Designing a nanobody against the phosphatase SixA

How does a protein grip a surface where oily side chains lie among amides, a carboxylate and the polar backbone of a strand? Burying the oily parts is favorable, but each polar group that loses its water needs a new partner. This is the problem posed by a site on the phosphohistidine phosphatase SixA from an unclassified Colwellia.

The target sequence is: MRIFVMRHGQAQAMAPSDKGRELTAVGQGEAEIMAKKLVHQKEHFDAIFVSPYVRAQQTAKIVKNILATTTTLTTLEFITPEDSAQQMHNYIDVTFIDNAQANVLIVSHMPLVCYLVEEFTCGQHAPLFETASIAVIDYDISTAKGRLVSHTTPNSL

The starting nanobody is: QVQLVESGGGLVQAGGSLRLSCAASGNIHIILIMGWYRQTPGSQRELVATIAFTGGRFAGNTNYVDSVKGRFTISGDNAKNTVYLQMSSLKPEDTAVYYCNLFSEDPEETRVYLYWGQGTQVTVSS

Modelled complex:
């Protein structure tokens, strides 16, 4: 299966709550750039998982709209900034055991997105994410081992 | 609100057996996955075993950490919303606090929640 790990776009520095911080105009543009790259690559997702935080929800909605997909956004309450990557790894393994060819998008936060890549690659990679960056992992669910395929930012080719 | 209550922990000699139980109660909509984790002081919780809800039953896929394969068995009782961990051939390194967890889904199938129990101590004496 392929796992796409995406950090939300740039968010406002100040808000009444951290959970409610919204994307800036720059952050919206970053998400649009990355979504257009996914369209160009002809990517399709069987599932889109997103943090409950507003900035992650907004990022995922931009991606879904530009992909023009009917795939439902599923909110996971356990992929917030302070959550453990191990829980997400276990969720993926159990959920997709019978769909080992699935493509999935995960929209979350630093530092968790760094730890997600580390978790799925057996400690081989722990990249720092710029806002809206996407890491792609070729993940073999039968062996629980993954390989980092790419790590793309809004400013990269 | 959802509650997970673990039971069956205790002190046992190496080579012995224990059976842990985890009963889920409260406003549980759709059960997806239940599992067991363990933790020693100063370490992160580690996965022990999980069981998936397939076809409305705890008869789905199971998963185990390598260190417990062949010694531990996870099973479920659909009628009681309960999962069990049968632990055999226990070793001193199995000594930990054992936590039950639950992944549940809302009725609209748009949100997944994770709940934890309070834990039960398992101590394996040499």
């Amino acid at each position: 299966m392929r796992i796409f790990v995406m950090r939300h776009g740039q968010a406002q520095a100040m808000a009444p709550s951290d959970k409610g911080r919204e994307l800036t105009a720059v952050g919206q543009g970053e998400a649009e750039i990355m979504a257009k790259k996914l369209v160009h690559q002809k990517e399709h997702f069987d599932a889109i998982f997103v943090s409950p935080y507003v900035r992650a929800q907004q990022t995922a909605k931009i991606v879904k709209n530009i992909l023009a997909t009917t795939t439902t956004l599923t909110t996971l309450e356990f992929i917030t900034p302070e959550d453990s990557a191990q829980q997400m790894h276990n969720y993926i393994d159990v959920t997709f055991i019978d769909n080992a060819q699935a493509n999935v998008l995960i929209v979350s936060h630093m530092p968790l997105v760094c730890y997600l890549v580390e978790e799925f690659t057996c400690g081989q990679h722990a990249p720092l994410f710029e806002t809206a960056s996407i890491a792609v992992i070729d993940y073999d669910i039968s062996t629980a081992k993954g390989r980092l395929v790419s790590h793309t930012t809004p400013n990269s080719l | 609100q959802v509650q997970l209550v673990e039971s069956g922990g205790g002190l046992v000699q190496a080579g012995g057996s224990l059976r842990l139980s985890c009963a889920a109660s409260g406003n549980i909509h759709i059960i997806l996955i239940m599992g067991w984790y363990r933790q020693t002081p100063g370490s992160q919780r580690e996965l022990v075993a999980t069981i998936a809800f397939t076809g409305g039953r705890f008869a789905g896929n199971t998963n185990y950490v390598d260190s417990v394969k062949g010694r531990f068995t996870i099973s479920g009782d659909n009628a009681k919303n309960t999962v069990y961990l049968q632990m055999s051939s226990l070793k001193p390194e199995d000594t930990a606090v054992y936590y039950c967890n639950l992944f549940s889904e809302d009725p609209e199938e748009t949100r997944v929640y994770l709940y934890w129990g309070q834990g039960t101590q398992v101590t394996v004496s040499s």

Every structure here is modeled, and every verdict on binding is a prediction computed from the modeled interface, not a measurement. Residues are numbered sequentially along each chain, not by an antibody scheme.

At the start, the binder's CDR3 loop pairs its backbone with target T75 and E77 and sets side chains against target F78 and Y91. CDR1 and the framework meet the target helix that carries Q87, N90, Y91 and V94. Each variant is made from, and compared with, the best design so far, called the reference.

1. What does L32F/A52D/Y113Q/L114K do to the starting design? It comes out far behind in the prediction and is dropped. In the reference, binder Y113 rests on target E77 and binder L114 on target F78 and Q87, while the other two positions only graze the helix. The variant has no reliable pose. New charges near hydrophobic surface may be costly, but no single mutation can be blamed.

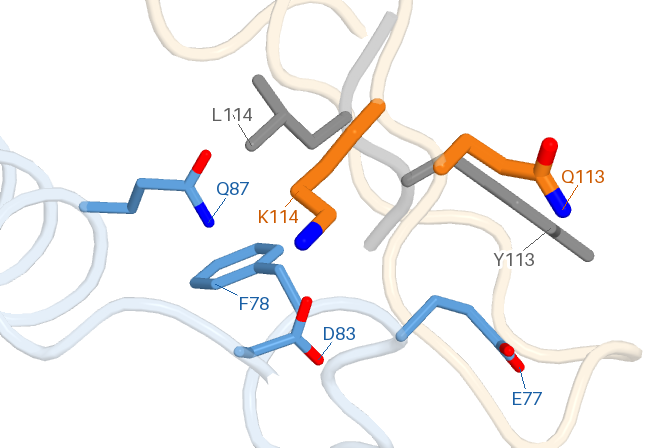
L114K and Y113Q are overlaid on the reference pose, with old side chains in gray, new ones in orange, and target E77, F78, D83 and Q87 in blue. In every panel, a dashed line is a polar contact in that particular model; the text counts only contacts that most of the models share.

2. How does the CDR3 mutation R111S fare? It is predicted to improve binding and becomes the reference. Arginine lies against target T75 and E77 and forms a salt bridge with the latter, whereas serine hardly reaches either. The contacts do not explain the gain, although an exposed salt bridge can cost as much in lost water and flexibility as it returns.

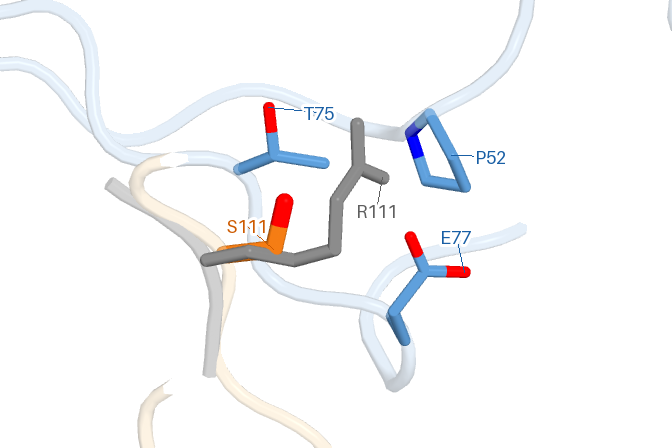
R111S is shown with target P52, T75 and E77.

3. What if the same position takes a leucine, S111L? Predicted binding is reduced, so serine stays. Leucine gains contact with target T75, but binder Y37 and N101 lose their hydrogen bonds to target Q87, and Y37 no longer lies against it. The local gain seems not to repay the loss elsewhere.

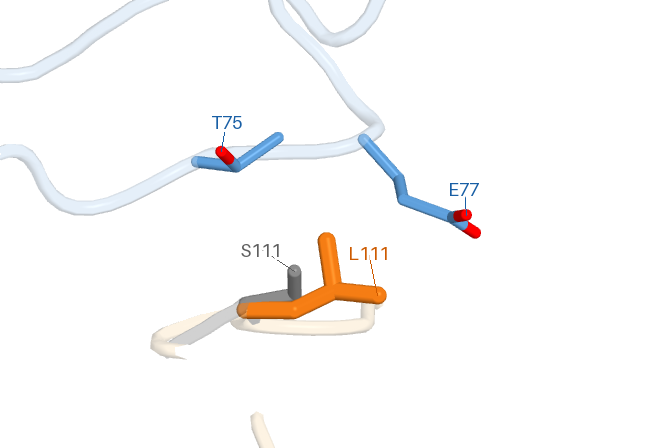
S111L is shown beside target T75 and E77.

4. What follows from T110F/L114I? The pair is predicted to destabilize the complex greatly and is discarded. In the reference, binder T110 touches target T72 and T74 and pairs its backbone with T75, while binder L114 covers target F78 and Q87. The variant cannot be placed with confidence, so the bulky ring, the altered branching or both could be responsible.

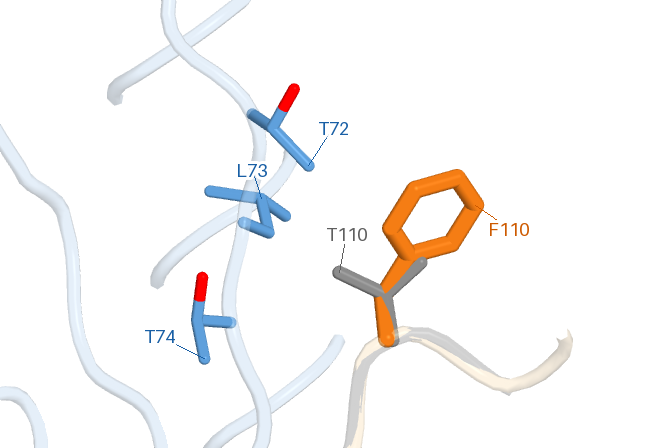
T110F appears with target T72, L73 and T74.

5. How does CDR3 respond to F103Y/P107T/E109G/T110D? By the model, this variant is far less likely to bind, and the reference stands. Binder F103 originally sits on target F78 and Y91, and binder T110 on the strand, while the other two positions have no lasting contact. No dependable pose emerges. Removing a proline and adding a glycine might loosen the loop, but their effect is not isolated.

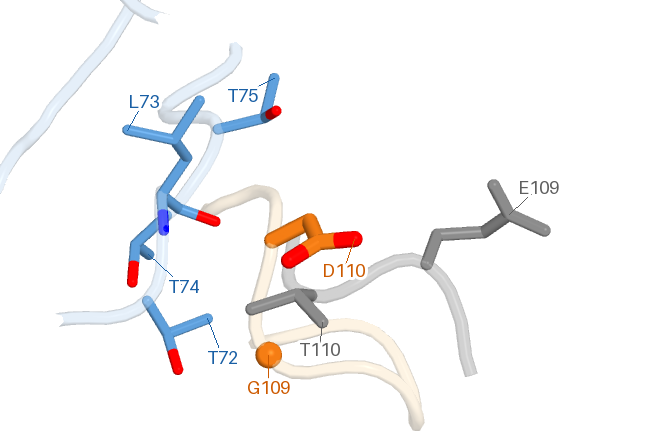
T110D and E109G are overlaid on the reference pose near target T72, L73, T74 and T75.

6. What does T110Q do alone? Predicted binding is essentially unchanged, and the reference keeps threonine. Glutamine gives up contact with target T74 but preserves the contact with T72 and the backbone hydrogen bond to T75. A bond made by the main chain can plausibly survive an exchange of polar side chains.

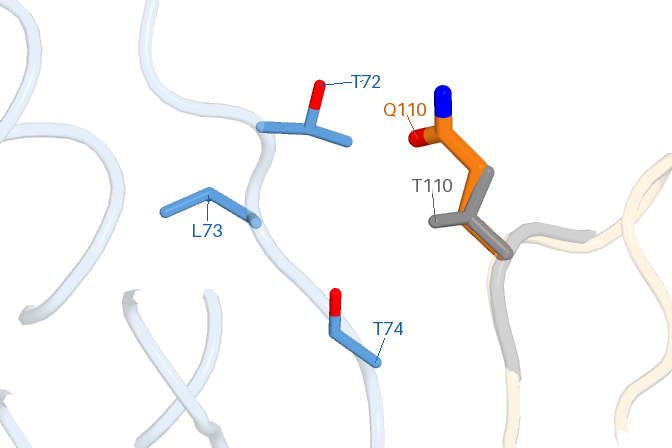
T110Q is drawn with target T72, L73 and T74.

7. And what happens with I33M/T110Q? This variant comes out ahead in the prediction, and both mutations are carried forward. Binder I33 touches target Y91 and V94, whereas methionine touches N90 and V94, and binder V112 now reaches target Y91. Glutamine behaves as before. Since T110Q alone is neutral, the gain probably comes from methionine, whose flexible chain may fit the helix better.

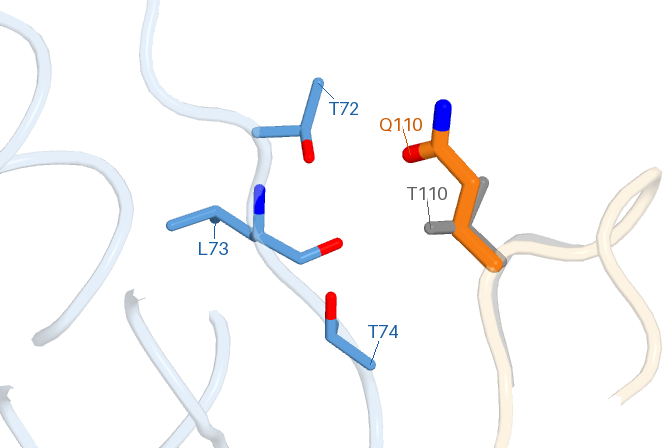
T110Q is seen next to target T72, L73 and T74.

8. What is the effect of adding a hydroxyl with F103Y? It is predicted to impair binding and is not adopted. Both rings lie against target F78, Q87 and Y91, and tyrosine adds a hydrogen bond to the backbone of Q87. The contacts alone do not explain the loss, but the new bond may not repay the cost of stripping water from the hydroxyl.

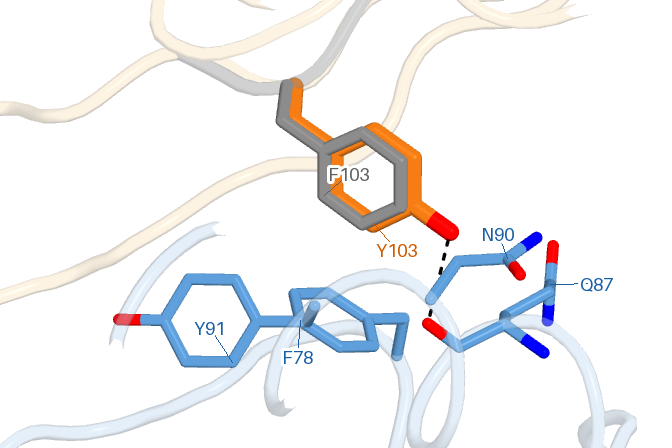
F103Y is shown among target F78, Q87, N90 and Y91.

9. Where does L32I/Q110I/V112I/L114H land? It falls far behind in the prediction and is set aside. In the reference, binder V112 pairs its backbone with target T75 and E77 and nestles against L76, F78 and Y91, with binder L114 also covering F78. Disturbing this cluster is a plausible cause, but there are other mutations and no trustworthy pose to inspect.

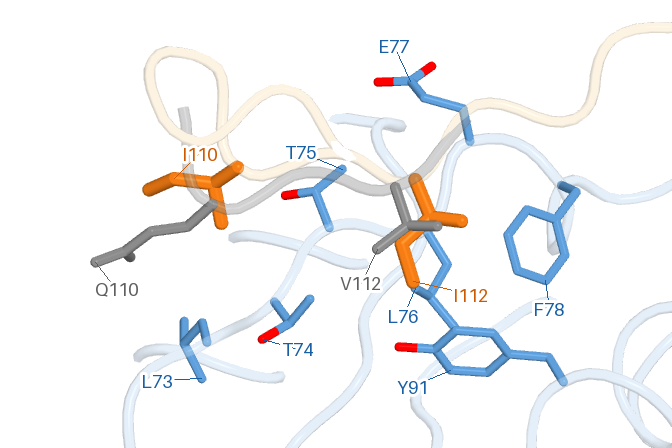
V112I and Q110I are overlaid on the reference pose along target L73 to F78 and Y91.

10. What comes of I30T/F53H/F103Y/S111R? The set is predicted to stabilize the complex, and all four mutations enter the reference. Binder R111 regains its salt bridge with target E77. Binder Y103 keeps the ring contacts with target F78 and Y91 and trades packing against Q87 for a hydrogen bond to its backbone. Positions 30 and 53 make no persistent contact before or after. Tyrosine and arginine each trail in an earlier single comparison, so their value may depend on context, or the other mutations may help indirectly.

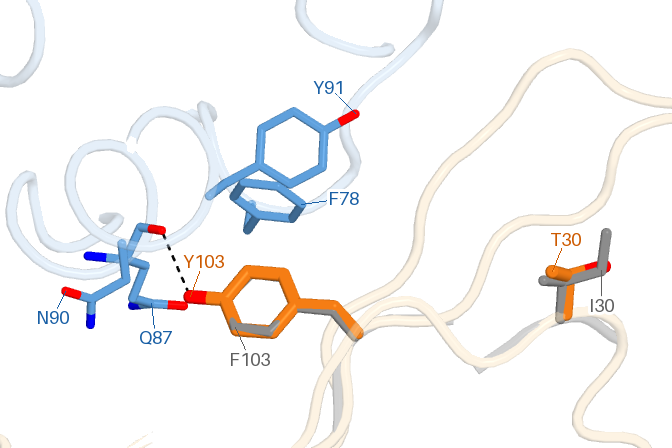
F103Y and I30T are pictured with target F78, Q87, N90 and Y91.

11. What happens when Y103S keeps a hydroxyl but removes the ring? Predicted binding is sharply reduced, so tyrosine stays. Serine only brushes target Y91, losing F78 and the bond to Q87. Binder M33 also leaves target N90, although binder N61 gains contact with target I97. The ring appears to supply packing that a small polar residue cannot.

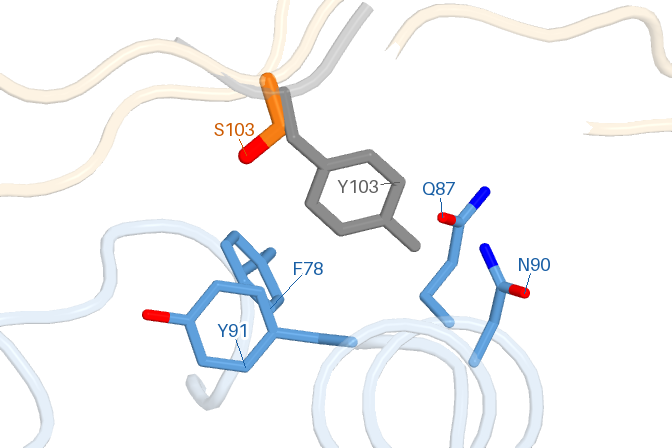
Y103S is shown with target F78, Q87, N90 and Y91.

12. How does V112F/Y113N compare? The model makes it much less likely to bind, and it is dropped. Binder V112 normally fits against target L76, F78 and Y91, and binder Y113 against target E77. Phenylalanine may be too large for the valine's place, but the pose is uncertain and the loss of tyrosine could also matter.

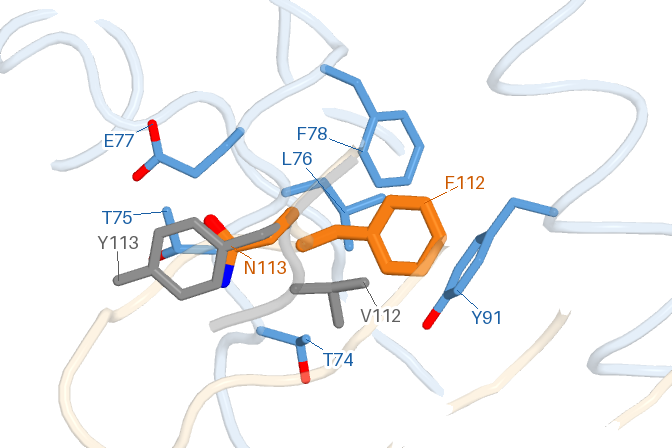
V112F and Y113N are overlaid on the reference pose by target T74 to F78 and Y91.

13. What results from H29G/M33G/H53N/Q110E? It comes out behind in the prediction, leaving the reference in place. Glycine at 33 gives up methionine's contacts with target N90, Y91 and V94. Binder E110 keeps glutamine's contacts, and positions 29 and 53 remain without a steady partner. Binder N61 and W116 gain hydrogen bonds to target D98 and Q87, respectively. The lost helix packing is the likeliest cause, though it is not tested alone.

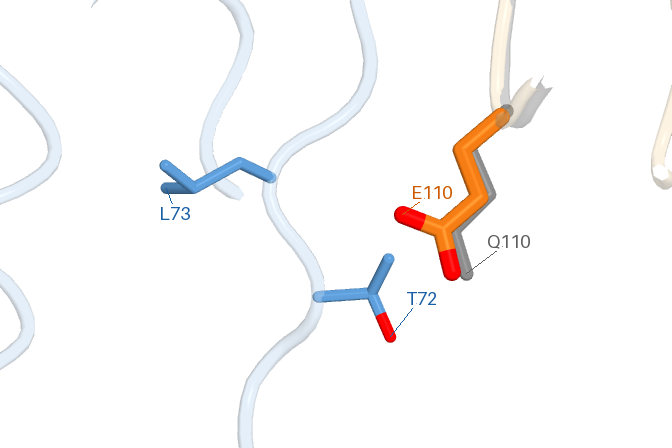
Q110E appears beside target T72 and L73.

14. What about L32P/A52V, at the rim of the interface? The pair is predicted to impair binding and is not kept. Binder position 32 loses its faint touch on target Y91, and both positions still skim target V94. Such small changes explain little, though proline might distort CDR1.

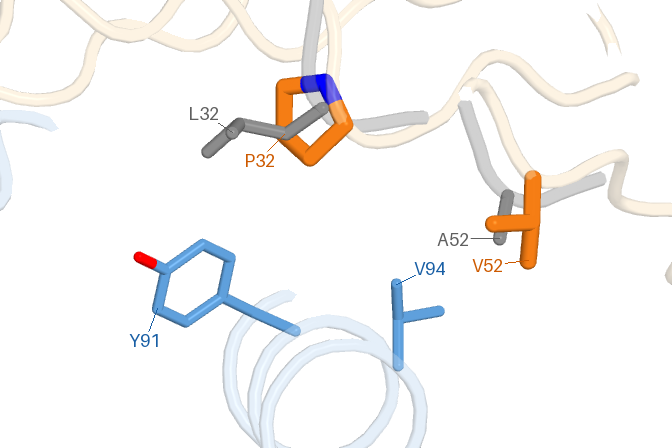
L32P and A52V are drawn with target Y91 and V94.

15. What does removing a charge with R111M do? Predicted binding is reduced, and arginine remains. Methionine still lies on target T75 but loses both the packing and the salt bridge with E77. Charge cannot be the whole story, given serine's result in variant 2. Together with leucine's result, this suggests that a polar residue suits this spot better than an oily one.

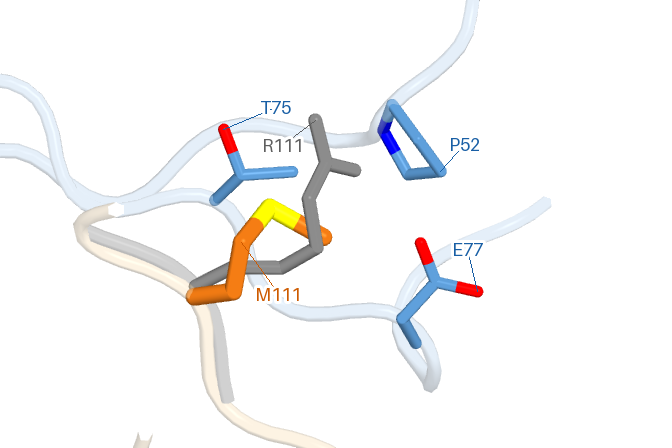
R111M is shown near target P52, T75 and E77.

16. How does the complex respond to V112W? The mutation is predicted to destabilize it severely, so valine is retained. The nanobody adopts a different pose. In place of valine's contacts with target T75 to F78 and Y91, tryptophan bonds through its backbone to target A13 and lies against A15, S17, D18 and R21. The large indole probably does not fit the original site.

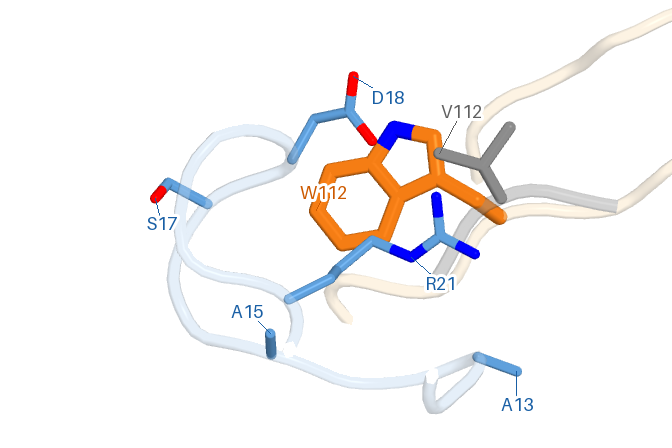
V112W is shown with the two binders superimposed, beside target A13, A15, S17, D18 and R21.

17. What if one side chain shrinks and another grows, as in V112S/L114F? This variant comes out far behind in the prediction and is discarded. The reference's valine and leucine both touch target F78, and the variant finds no convincing pose. Serine may leave the hydrophobic patch poorly covered, or phenylalanine may crowd it.

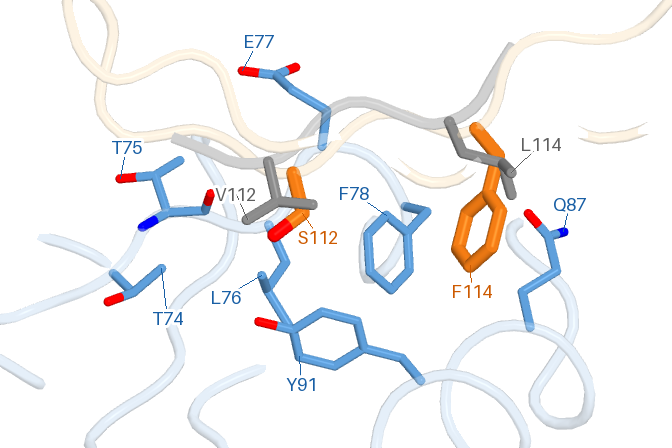
V112S and L114F are overlaid on the reference pose with target T74 to F78, Q87 and Y91.

The best design overall is variant 10, which is far ahead of the start in predicted binding and has a confidently modeled interface. It carries I30T/I33M/F53H/F103Y/T110Q, with position 111 back at its original arginine.

Its sequence is: QVQLVESGGGLVQAGGSLRLSCAASGNIHTILMMGWYRQTPGSQRELVATIAHTGGRFAGNTNYVDSVKGRFTISGDNAKNTVYLQMSSLKPEDTAVYYCNLYSEDPEEQRVYLYWGQGTQVTVSS

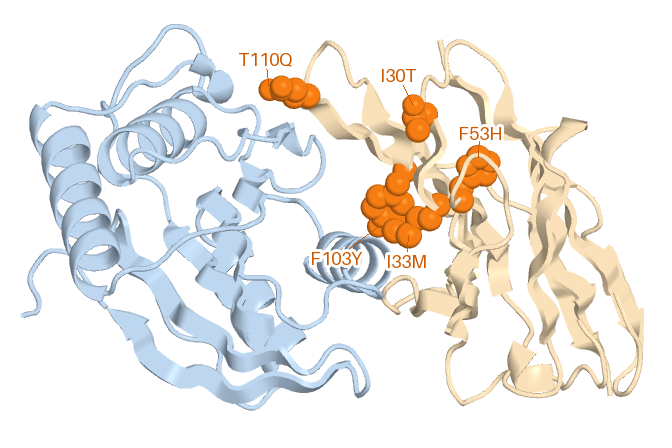
The whole final complex shows the target in pale blue and the binder in pale orange, with side chains that differ from the start as orange spheres.

What, then, does this target want? The predictions favor a CDR3 whose backbone at 110 and 112 pairs with target T75 and E77, and whose side chains cover target L76, F78 and Y91. That means a compact valine at binder 112, an aromatic ring at 103 and probably leucine at 114, which is never changed alone. Methionine at binder 33 suits the helix, where framework Y37 bonds to target N90 and framework W116 rests on target Q87. Along the strand, threonine or glutamine serves at binder 110 and arginine or serine at 111, depending on context, while binder Y113 leans on target E77.

The predictions disfavor bulky rings at binder 112, oily residues at 111, removal of the ring at 103 and probably removal of the side chain at 33. They also caution against judging a mutation by one attractive contact, since an added hydrogen bond or salt bridge does not by itself ensure better predicted binding.